# Designing a minibinder against a capsid protein

The target is a capsid protein from Acidobacteriota.

Target sequence: MPGKSQTHTDAVLNLLRGTTVNGISPFVGLFSAAPANDAGAGTELAGNGYQRQAATFGAPATDTGNVRKISNTSNISFGPSSSAWLQAVAFGIFDAETSGALLYWDVLPTPKTVEQDDYGQFAPGSLVVKED

Starting binder: ESYREDAEEFLEELREEFPDSNIVMEYDPDEDAYVFYDDDDDDDDDYYIEYFKDGGFLLRKRR

Predicted complex (target, then binder):
Amino acid sequence: MPGKSQTHTDAVLNLLRGTTVNGISPFVGLFSAAPANDAGAGTELAGNGYQRQAATFGAPATDTGNVRKISNTSNISFGPSSSAWLQAVAFGIFDAETSGALLYWDVLPTPKTVEQDDYGQFAPGSLVVKED
Amino acid sequence: ESYREDAEEFLEELREEFPDSNIVMEYDPDEDAYVFYDDDDDDDDDYYIEYFKDGGFLLRKRR
């Protein structure tokens, strides 16, 4: 179940008030404990070669059930891991490589553990952001 | 299409990128993953790919 932060939701609402909403430089991060709408920011992976990765998304398209989506247009590569990371169960989209604001998150359908010397990858089209 | 067709497309892309390698694909039912590796490579430092239904994959160091 995807989630949106207050920062993201407020930007969308402000657009309807005639306020300009600027584009971001999106970065993808991974979580060992998913964020929750009202409970917390989750637990982002840290250390051992983990860092957020810049992403490029394509134009909005229709997904099943008339949901609008965007997805990554190029491979997104995390790693190499210098020592096993905690299992990633969710991803998030941030507006900065470090610090910044979390805007959107969703679960990874297949949780993944990046072991020492391994890389975690999202093939083009595999990291999907939906708006309904 | 289907999961297998997505994996076969990924195989084609790998073979185009690495034309000098003998890349093969096998299904692992325990992990519900497609595994890609170079069939002719016996180097201790080689890698293989585990590709999952969600389109994410791991590039894993062979042990």

All structures and outcomes here are computed predictions, with no confirmation by experiment.

## Asp54Arg, Gly56Asn and Lys61Tyr

Problem: Binder Asp54 and Lys61 form salt bridges with target Lys112 and Asp117, respectively, while binder Gly56 only grazes the target. Are Asp54Arg, Gly56Asn and Lys61Tyr together favourable or unfavourable for binding?

Solution: Strongly unfavourable in the prediction, with no reliable bound structure. Removing both charge pairs may be responsible. The starting binder remains the current lead, on which variants are built.

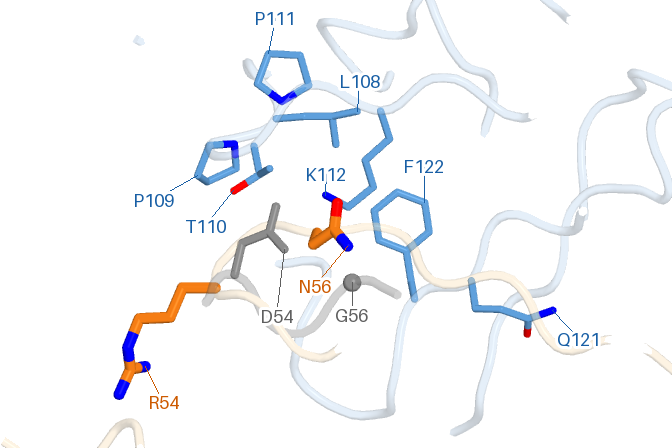
Gly56Asn and Asp54Arg overlaid on the earlier pose near target Lys112 and Phe122, with old side chains gray, new ones orange and target residues blue. Here and below, any dashes link polar atoms that lie close in one sampled model; some don't hold up in repeat predictions, and the text doesn't count them.

## Asp54Asn

Problem: In a binder loop, Asp54 rests against target Pro109, hydrogen-bonds to the Thr110 backbone and pairs with Lys112. What would you anticipate from Asp54Asn alone?

Solution: A steep decline in predicted binding, with no convincing placement. Asparagine is similar in size but neutral, so the negative charge beside target Lys112 probably matters.

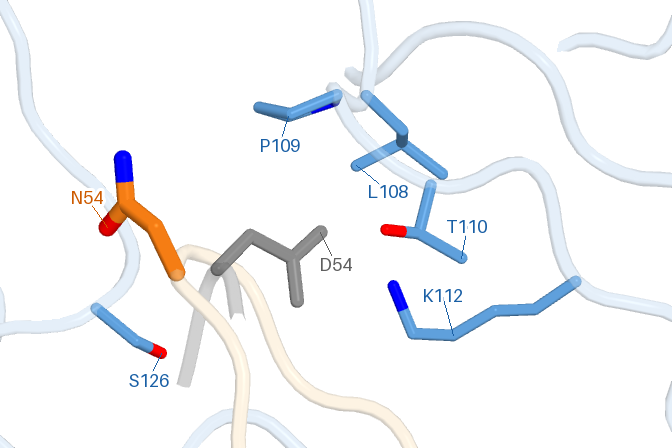
Asp54Asn overlaid on the earlier pose near target Pro109, Thr110 and Lys112.

## Gly56Thr

Problem: Gly56, in the binder's fourth strand, brushes target Lys112, Gln121, Phe122 and Ser126. What happens to affinity with Gly56Thr?

Solution: Predicted affinity rises, and this variant becomes the current lead. Thr56 hydrogen-bonds to target Lys112 and lies against Phe122, although binder Lys61 loses its salt bridge. Threonine probably helps by offering both a hydroxyl and a methyl group, and its branched shape suits strands.

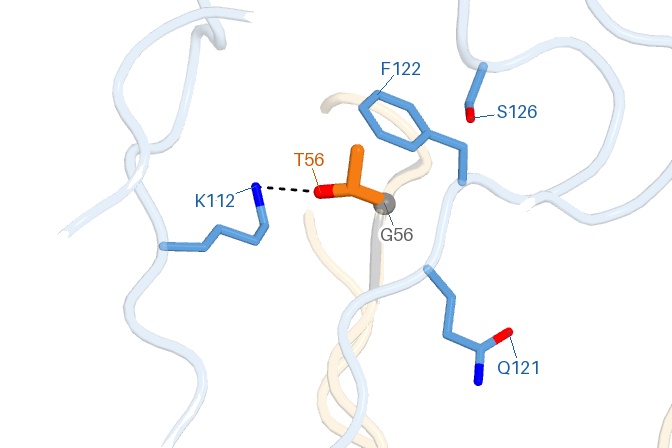
Gly56Thr beside target Lys112 and Phe122.

## Phe52Ser, Leu58Ala and Leu59Tyr

Problem: Binder Phe52 and Leu58 lean on target Lys112, while binder Leu59 meets target Tyr119 through packing and a backbone hydrogen bond. Does combining Phe52Ser, Leu58Ala and Leu59Tyr weaken or strengthen the association?

Solution: It greatly weakens the predicted association, leaving the binder's position uncertain. Lost nonpolar surface around target Lys112 is one possible cause.

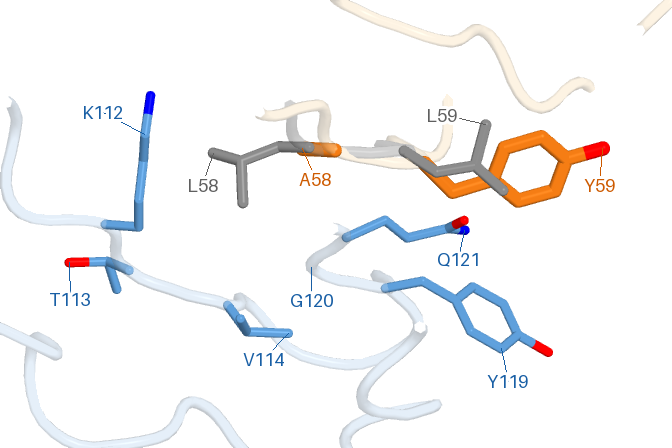
Leu59Tyr and Leu58Ala near target Lys112 and Tyr119.

## Thr56Leu, Phe57Leu and Arg60Glu

Problem: Binder Thr56 hydrogen-bonds to target Lys112, Phe57 contacts target Asn75, Gln121 and Ala123, and Arg60 pairs with target Asp118. Do Thr56Leu, Phe57Leu and Arg60Glu make a stronger partner than the current lead?

Solution: No, a much weaker one is predicted, and no dependable complex emerges. Losing a hydroxyl, losing a ring and placing an acid beside target Asp118 could all contribute.

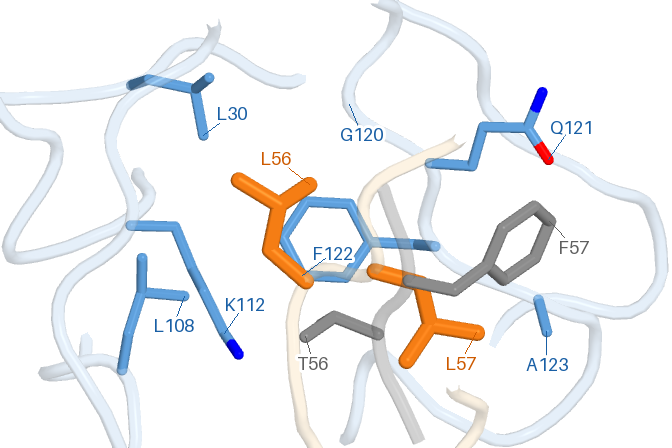
Thr56Leu and Phe57Leu near target Lys112, Gln121 and Phe122.

## Phe52Glu

Problem: Phe52, in the binder's third strand, lies against target Thr110 and Lys112. State whether Phe52Glu is favourable or unfavourable for binding.

Solution: Highly unfavourable, as modelled. Glu52 still touches target Lys112 but forms no salt bridge and loses the Thr110 contact. This spot seems to prefer a broad nonpolar face to an opposite charge.

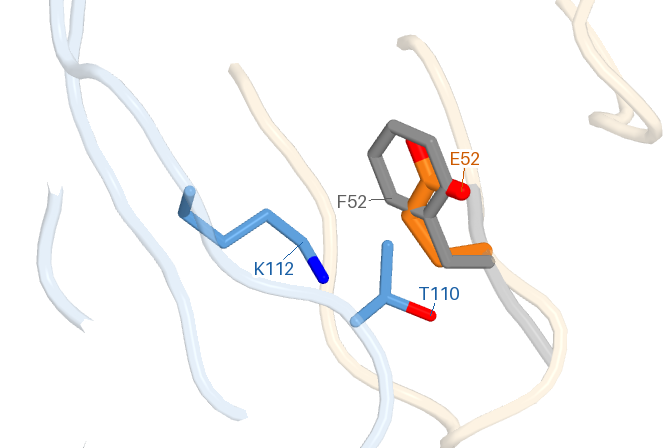
Phe52Glu with target Thr110 and Lys112.

## Phe10Leu, Tyr51Pro and Phe57Leu

Problem: The binder's helical Phe10 and third-strand Tyr51 only skim target Ala123, which binder Phe57 contacts more fully. What would you expect from Phe10Leu, Tyr51Pro and Phe57Leu?

Solution: A large decline in computed binding, with no trustworthy arrangement. Proline lacks a backbone hydrogen-bond donor and may disrupt the strand, though either leucine could also hurt.

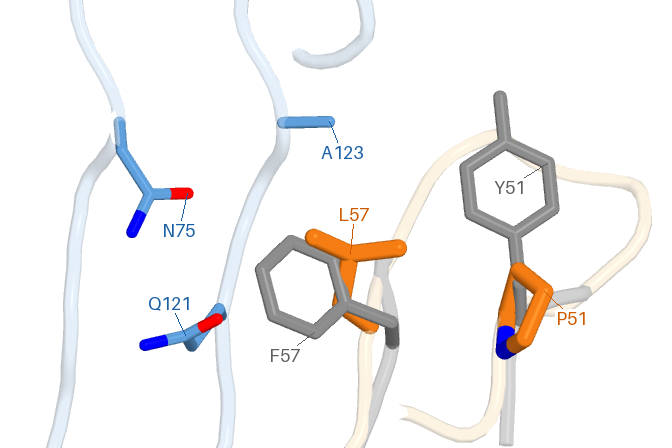
Phe57Leu and Tyr51Pro near target Asn75, Gln121 and Ala123.

## Tyr47Met, Asp54Lys and Phe57Trp

Problem: Binder Tyr47 hydrogen-bonds to the backbone of target Asp117, Asp54 pairs with target Lys112, and Phe57 rests on target Gln121. What happens to affinity with Tyr47Met, Asp54Lys and Phe57Trp?

Solution: Predicted affinity falls sharply, and the new contacts are uncertain. Since even neutralising Asp54 is costly, reversing its charge could suffice, leaving the other substitutions unjudged.

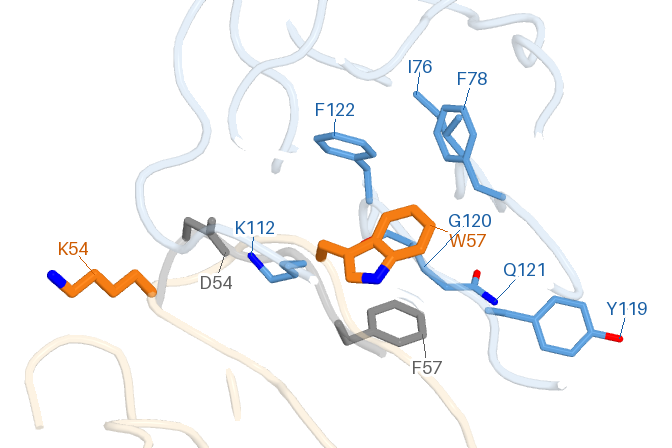
Phe57Trp and Asp54Lys overlaid on the earlier pose near target Lys112, Gln121 and Phe122.

## Tyr47Ala, Phe52Leu and Leu59Ala

Problem: Binder Tyr47 and Leu59 both contact target Tyr119, while binder Phe52 meets target Thr110 and Lys112. Do Tyr47Ala, Phe52Leu and Leu59Ala weaken or strengthen the association?

Solution: They severely weaken the modelled association, and the binder finds no clear seat. Each side chain shrinks, probably thinning the packing at both patches.

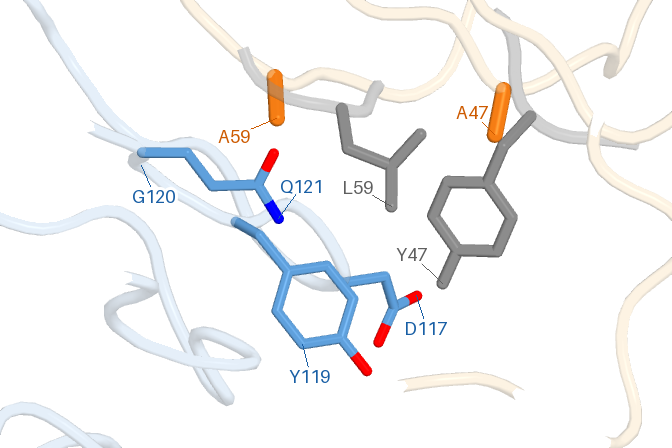
Leu59Ala and Tyr47Ala near target Asp117 and Tyr119.

## Thr56Trp

Problem: Binder Thr56 hydrogen-bonds to target Lys112 and touches Phe122. Does Thr56Trp give the target a stronger partner?

Solution: No, a roughly equivalent one is predicted, so threonine stays. Trp56 spreads across target Lys112, Val114, Gly120, Gln121 and Phe122 but lacks the hydrogen bond. Binder Phe52 also loses its packing, and Asp54 its bond to target Thr110. Gains and losses appear to cancel.

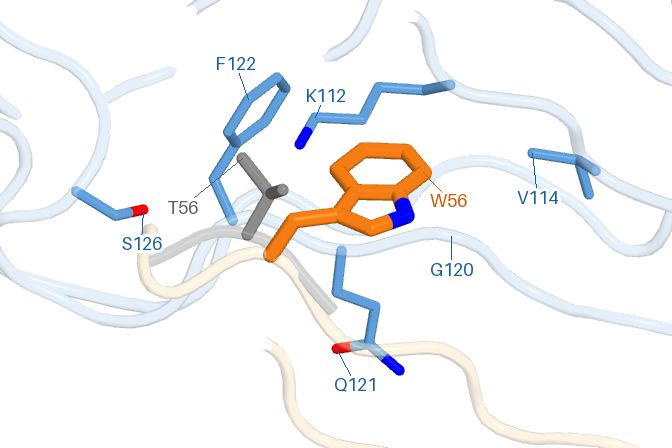
Thr56Trp beside target Lys112, Val114 and Phe122.

## Asp54His, Phe57Ser and Leu58His

Problem: Binder Asp54 and Leu58 both engage target Lys112, while binder Phe57 lies against target Asn75, Gln121 and Ala123. Are Asp54His, Phe57Ser and Leu58His favourable or unfavourable together?

Solution: Very unfavourable for predicted binding, with no credible complex. The missing negative charge is a likely cause, perhaps compounded by replacing two nonpolar side chains with polar ones.

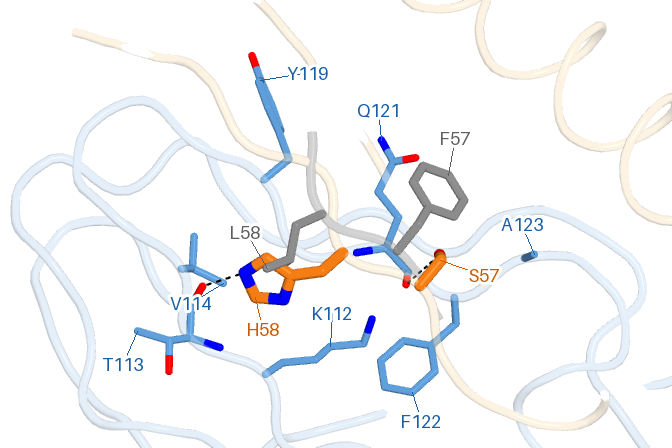
Phe57Ser and Leu58His near target Lys112, Gln121 and Ala123.

## Phe57Lys, Leu59Ile and Arg60Phe

Problem: Binder Phe57 and Leu59 pair backbones with target Gln121 and Tyr119, and binder Arg60 forms a salt bridge with target Asp118. What would you anticipate from Phe57Lys, Leu59Ile and Arg60Phe?

Solution: A marked decline in expected binding, without a well-defined fit. The backbone pairing may need support from the ring and charge pair removed here.

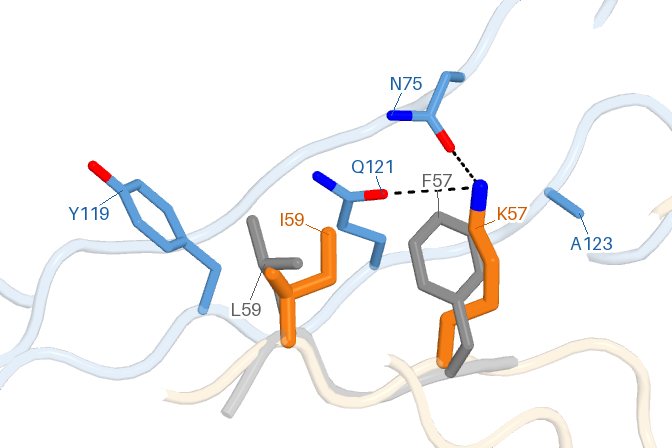
Phe57Lys and Leu59Ile near target Asn75, Tyr119 and Gln121.

## Glu12Arg, Phe36Leu and Phe57Trp

Problem: The binder's helical Glu12 and second-strand Phe36 make no lasting target contact, whereas Phe57 touches target Asn75, Gln121 and Ala123. How does affinity respond to Glu12Arg, Phe36Leu and Phe57Trp?

Solution: Computed affinity rises, and all three enter the current lead. Trp57 keeps the old contacts and adds a hydrogen bond to target Asn75, presumably through its ring NH. That is a plausible explanation, though no variant isolates it. The earlier decline involving Phe57Trp probably reflects its companion substitutions.

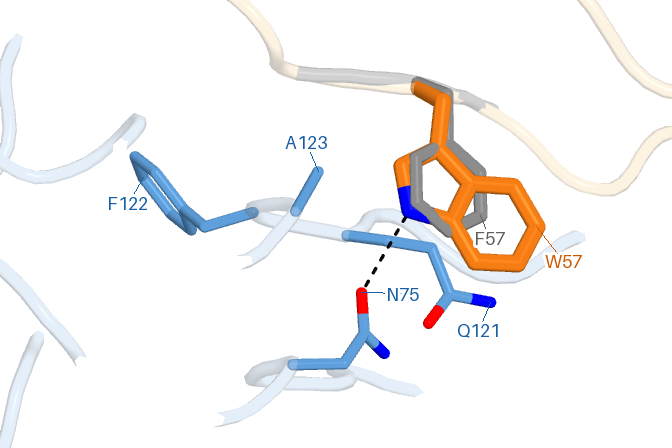
Phe57Trp beside target Asn75, Gln121 and Ala123.

## Leu58Lys, Leu59Lys and Arg60Ala

Problem: Binder Leu58, Leu59 and Arg60 meet target Lys112, Tyr119 and Asp118, respectively. Do Leu58Lys, Leu59Lys and Arg60Ala weaken or strengthen the association?

Solution: They weaken it drastically in the prediction, leaving the contacts unresolved. Repulsion from target Lys112, poorer packing and the lost salt bridge are all candidates.

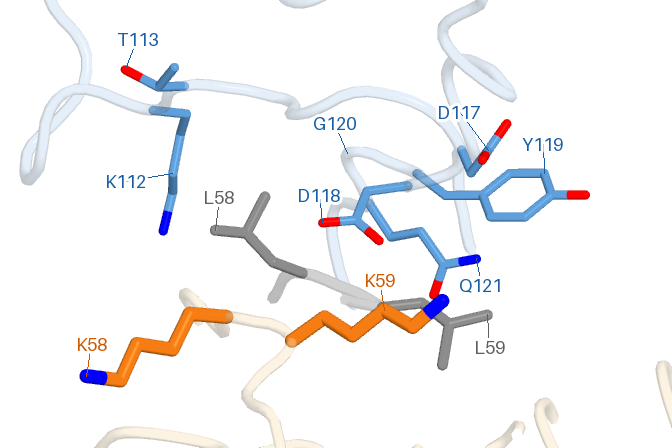
Leu59Lys and Leu58Lys near target Lys112 and Tyr119.

## Asp54Val, Gly55Thr and Leu58Ala

Problem: Binder Asp54 and Leu58 contact target Lys112, and the backbone of binder Gly55 hydrogen-bonds to target Ala123 and Ser126. Do Asp54Val, Gly55Thr and Leu58Ala yield a stronger partner?

Solution: No, the modelled partner is far weaker and cannot be reliably placed. Losing the aspartate may again be enough, and a side chain at position 55 could crowd the paired backbones.

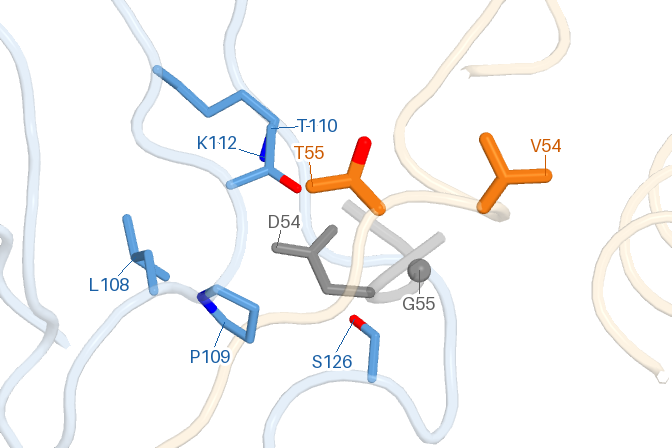
Asp54Val and Gly55Thr overlaid on the earlier pose near target Thr110, Lys112 and Ser126.

## Asp6Arg, Asp46Ser and Glu50Thr

Problem: Binder Asp6 in the helix, Asp46 in a loop and Glu50 in the third strand have no consistent target contact. State whether Asp6Arg, Asp46Ser and Glu50Thr are jointly favourable or unfavourable.

Solution: Favourable for predicted binding, so all three join the current lead. The new residues make no consistent target contact either, and binder Arg60 loses its salt bridge to target Asp118. The contacts do not explain the gain, though reducing repulsion within this very acidic binder might help.

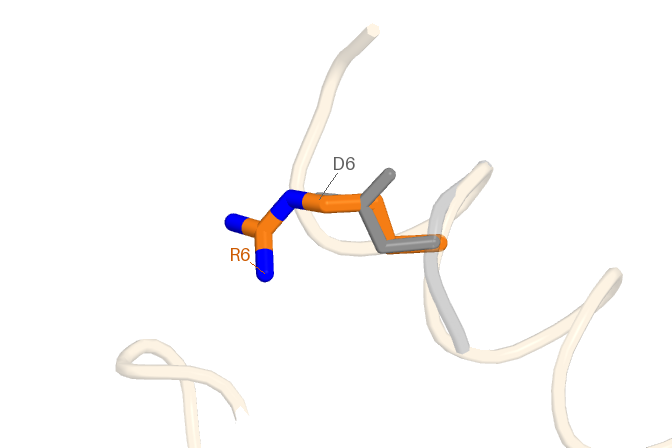
Asp6Arg, with no target residue close enough to draw.

## Leu58Phe, Leu59Phe and Lys61Ser

Problem: Binder Leu58 now only grazes the target, Leu59 rests on target Tyr119, and Lys61 again has its salt bridge to target Asp117. What would you expect from Leu58Phe, Leu59Phe and Lys61Ser?

Solution: A large decline in predicted binding. Phe58 gains packing against target Lys112, Val114 and Gly120, and Phe59 retains target Tyr119, but Ser61 keeps only its backbone bond to target Asp118. Binder Tyr47 also loses its hydrogen bond and Phe52 its packing. These losses apparently outweigh the added contact.

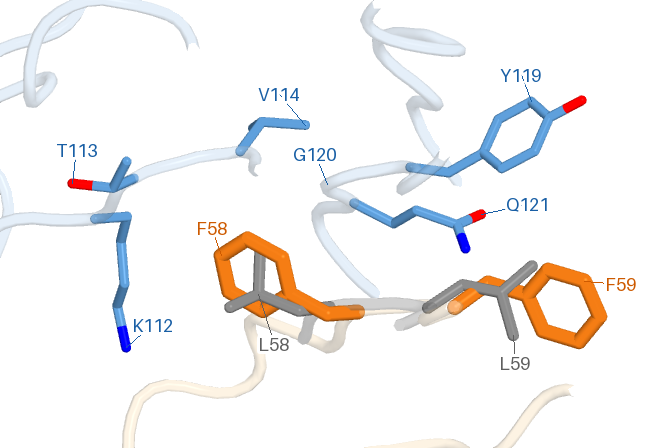
Leu58Phe and Leu59Phe beside target Lys112, Val114 and Tyr119.

## Tyr51Arg, Asp54Asn and Arg63Lys

Problem: Binder Tyr51 skims target Ala123, Asp54 pairs with target Lys112, and Arg63 brushes target Glu115 and Gln116. What happens to affinity with Tyr51Arg, Asp54Asn and Arg63Lys?

Solution: Predicted affinity falls steeply, with no dependable bound structure. This resembles Asp54Asn alone, making that substitution the likeliest cause.

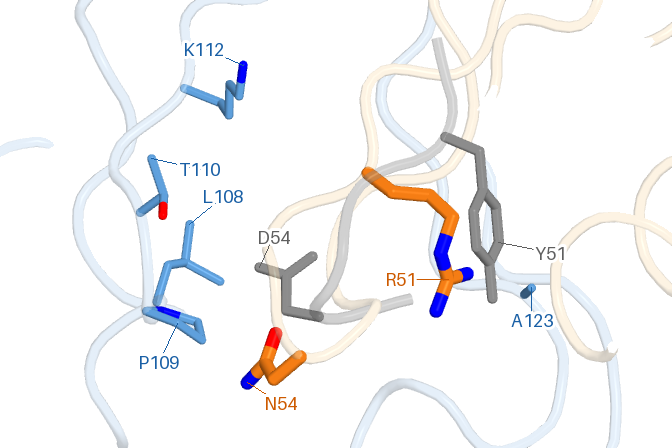
Asp54Asn and Tyr51Arg overlaid on the earlier pose near target Thr110, Lys112 and Ala123.

## What the target asks of a binder

The best design carries Asp6Arg, Glu12Arg, Phe36Leu, Asp46Ser, Glu50Thr, Gly56Thr and Phe57Trp. It is predicted to bind far better than the start, with a confidently modelled interface.

Final binder: ESYRERAEEFLRELREEFPDSNIVMEYDPDEDAYVLYDDDDDDDDSYYITYFKDGTWLLRKRR

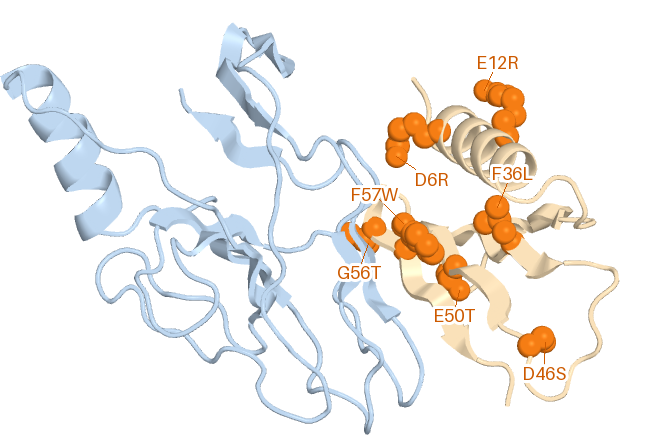
The final complex, with the target pale blue, the binder pale orange and substituted side chains as orange spheres.

The predictions favour a binder strand whose positions 55, 57 and 59 pair backbones with target Ala123, Gln121 and Tyr119. In the best design these are glycine, a tryptophan that also hydrogen-bonds to target Asn75, and leucine, though each position is varied only alongside others.

The clearest preferences surround target Lys112, where the binder does best with negatively charged aspartate at 54, nonpolar phenylalanine at 52 and threonine at 56, which tryptophan merely equals. At the target's acidic Asp117 and Asp118, the favoured design keeps a hydrogen-bonding tyrosine at 47 and basic residues at 60 and 61, although the Arg60 salt bridge appears dispensable. Fewer acids away from the interface may also help.

The predictions argue against neutralising or reversing the charge at binder position 54 and against glutamate at 52. Less conclusively, they disfavour proline in the third strand, trimming or charging the nonpolar contact residues, and adding bulk at the expense of existing contacts.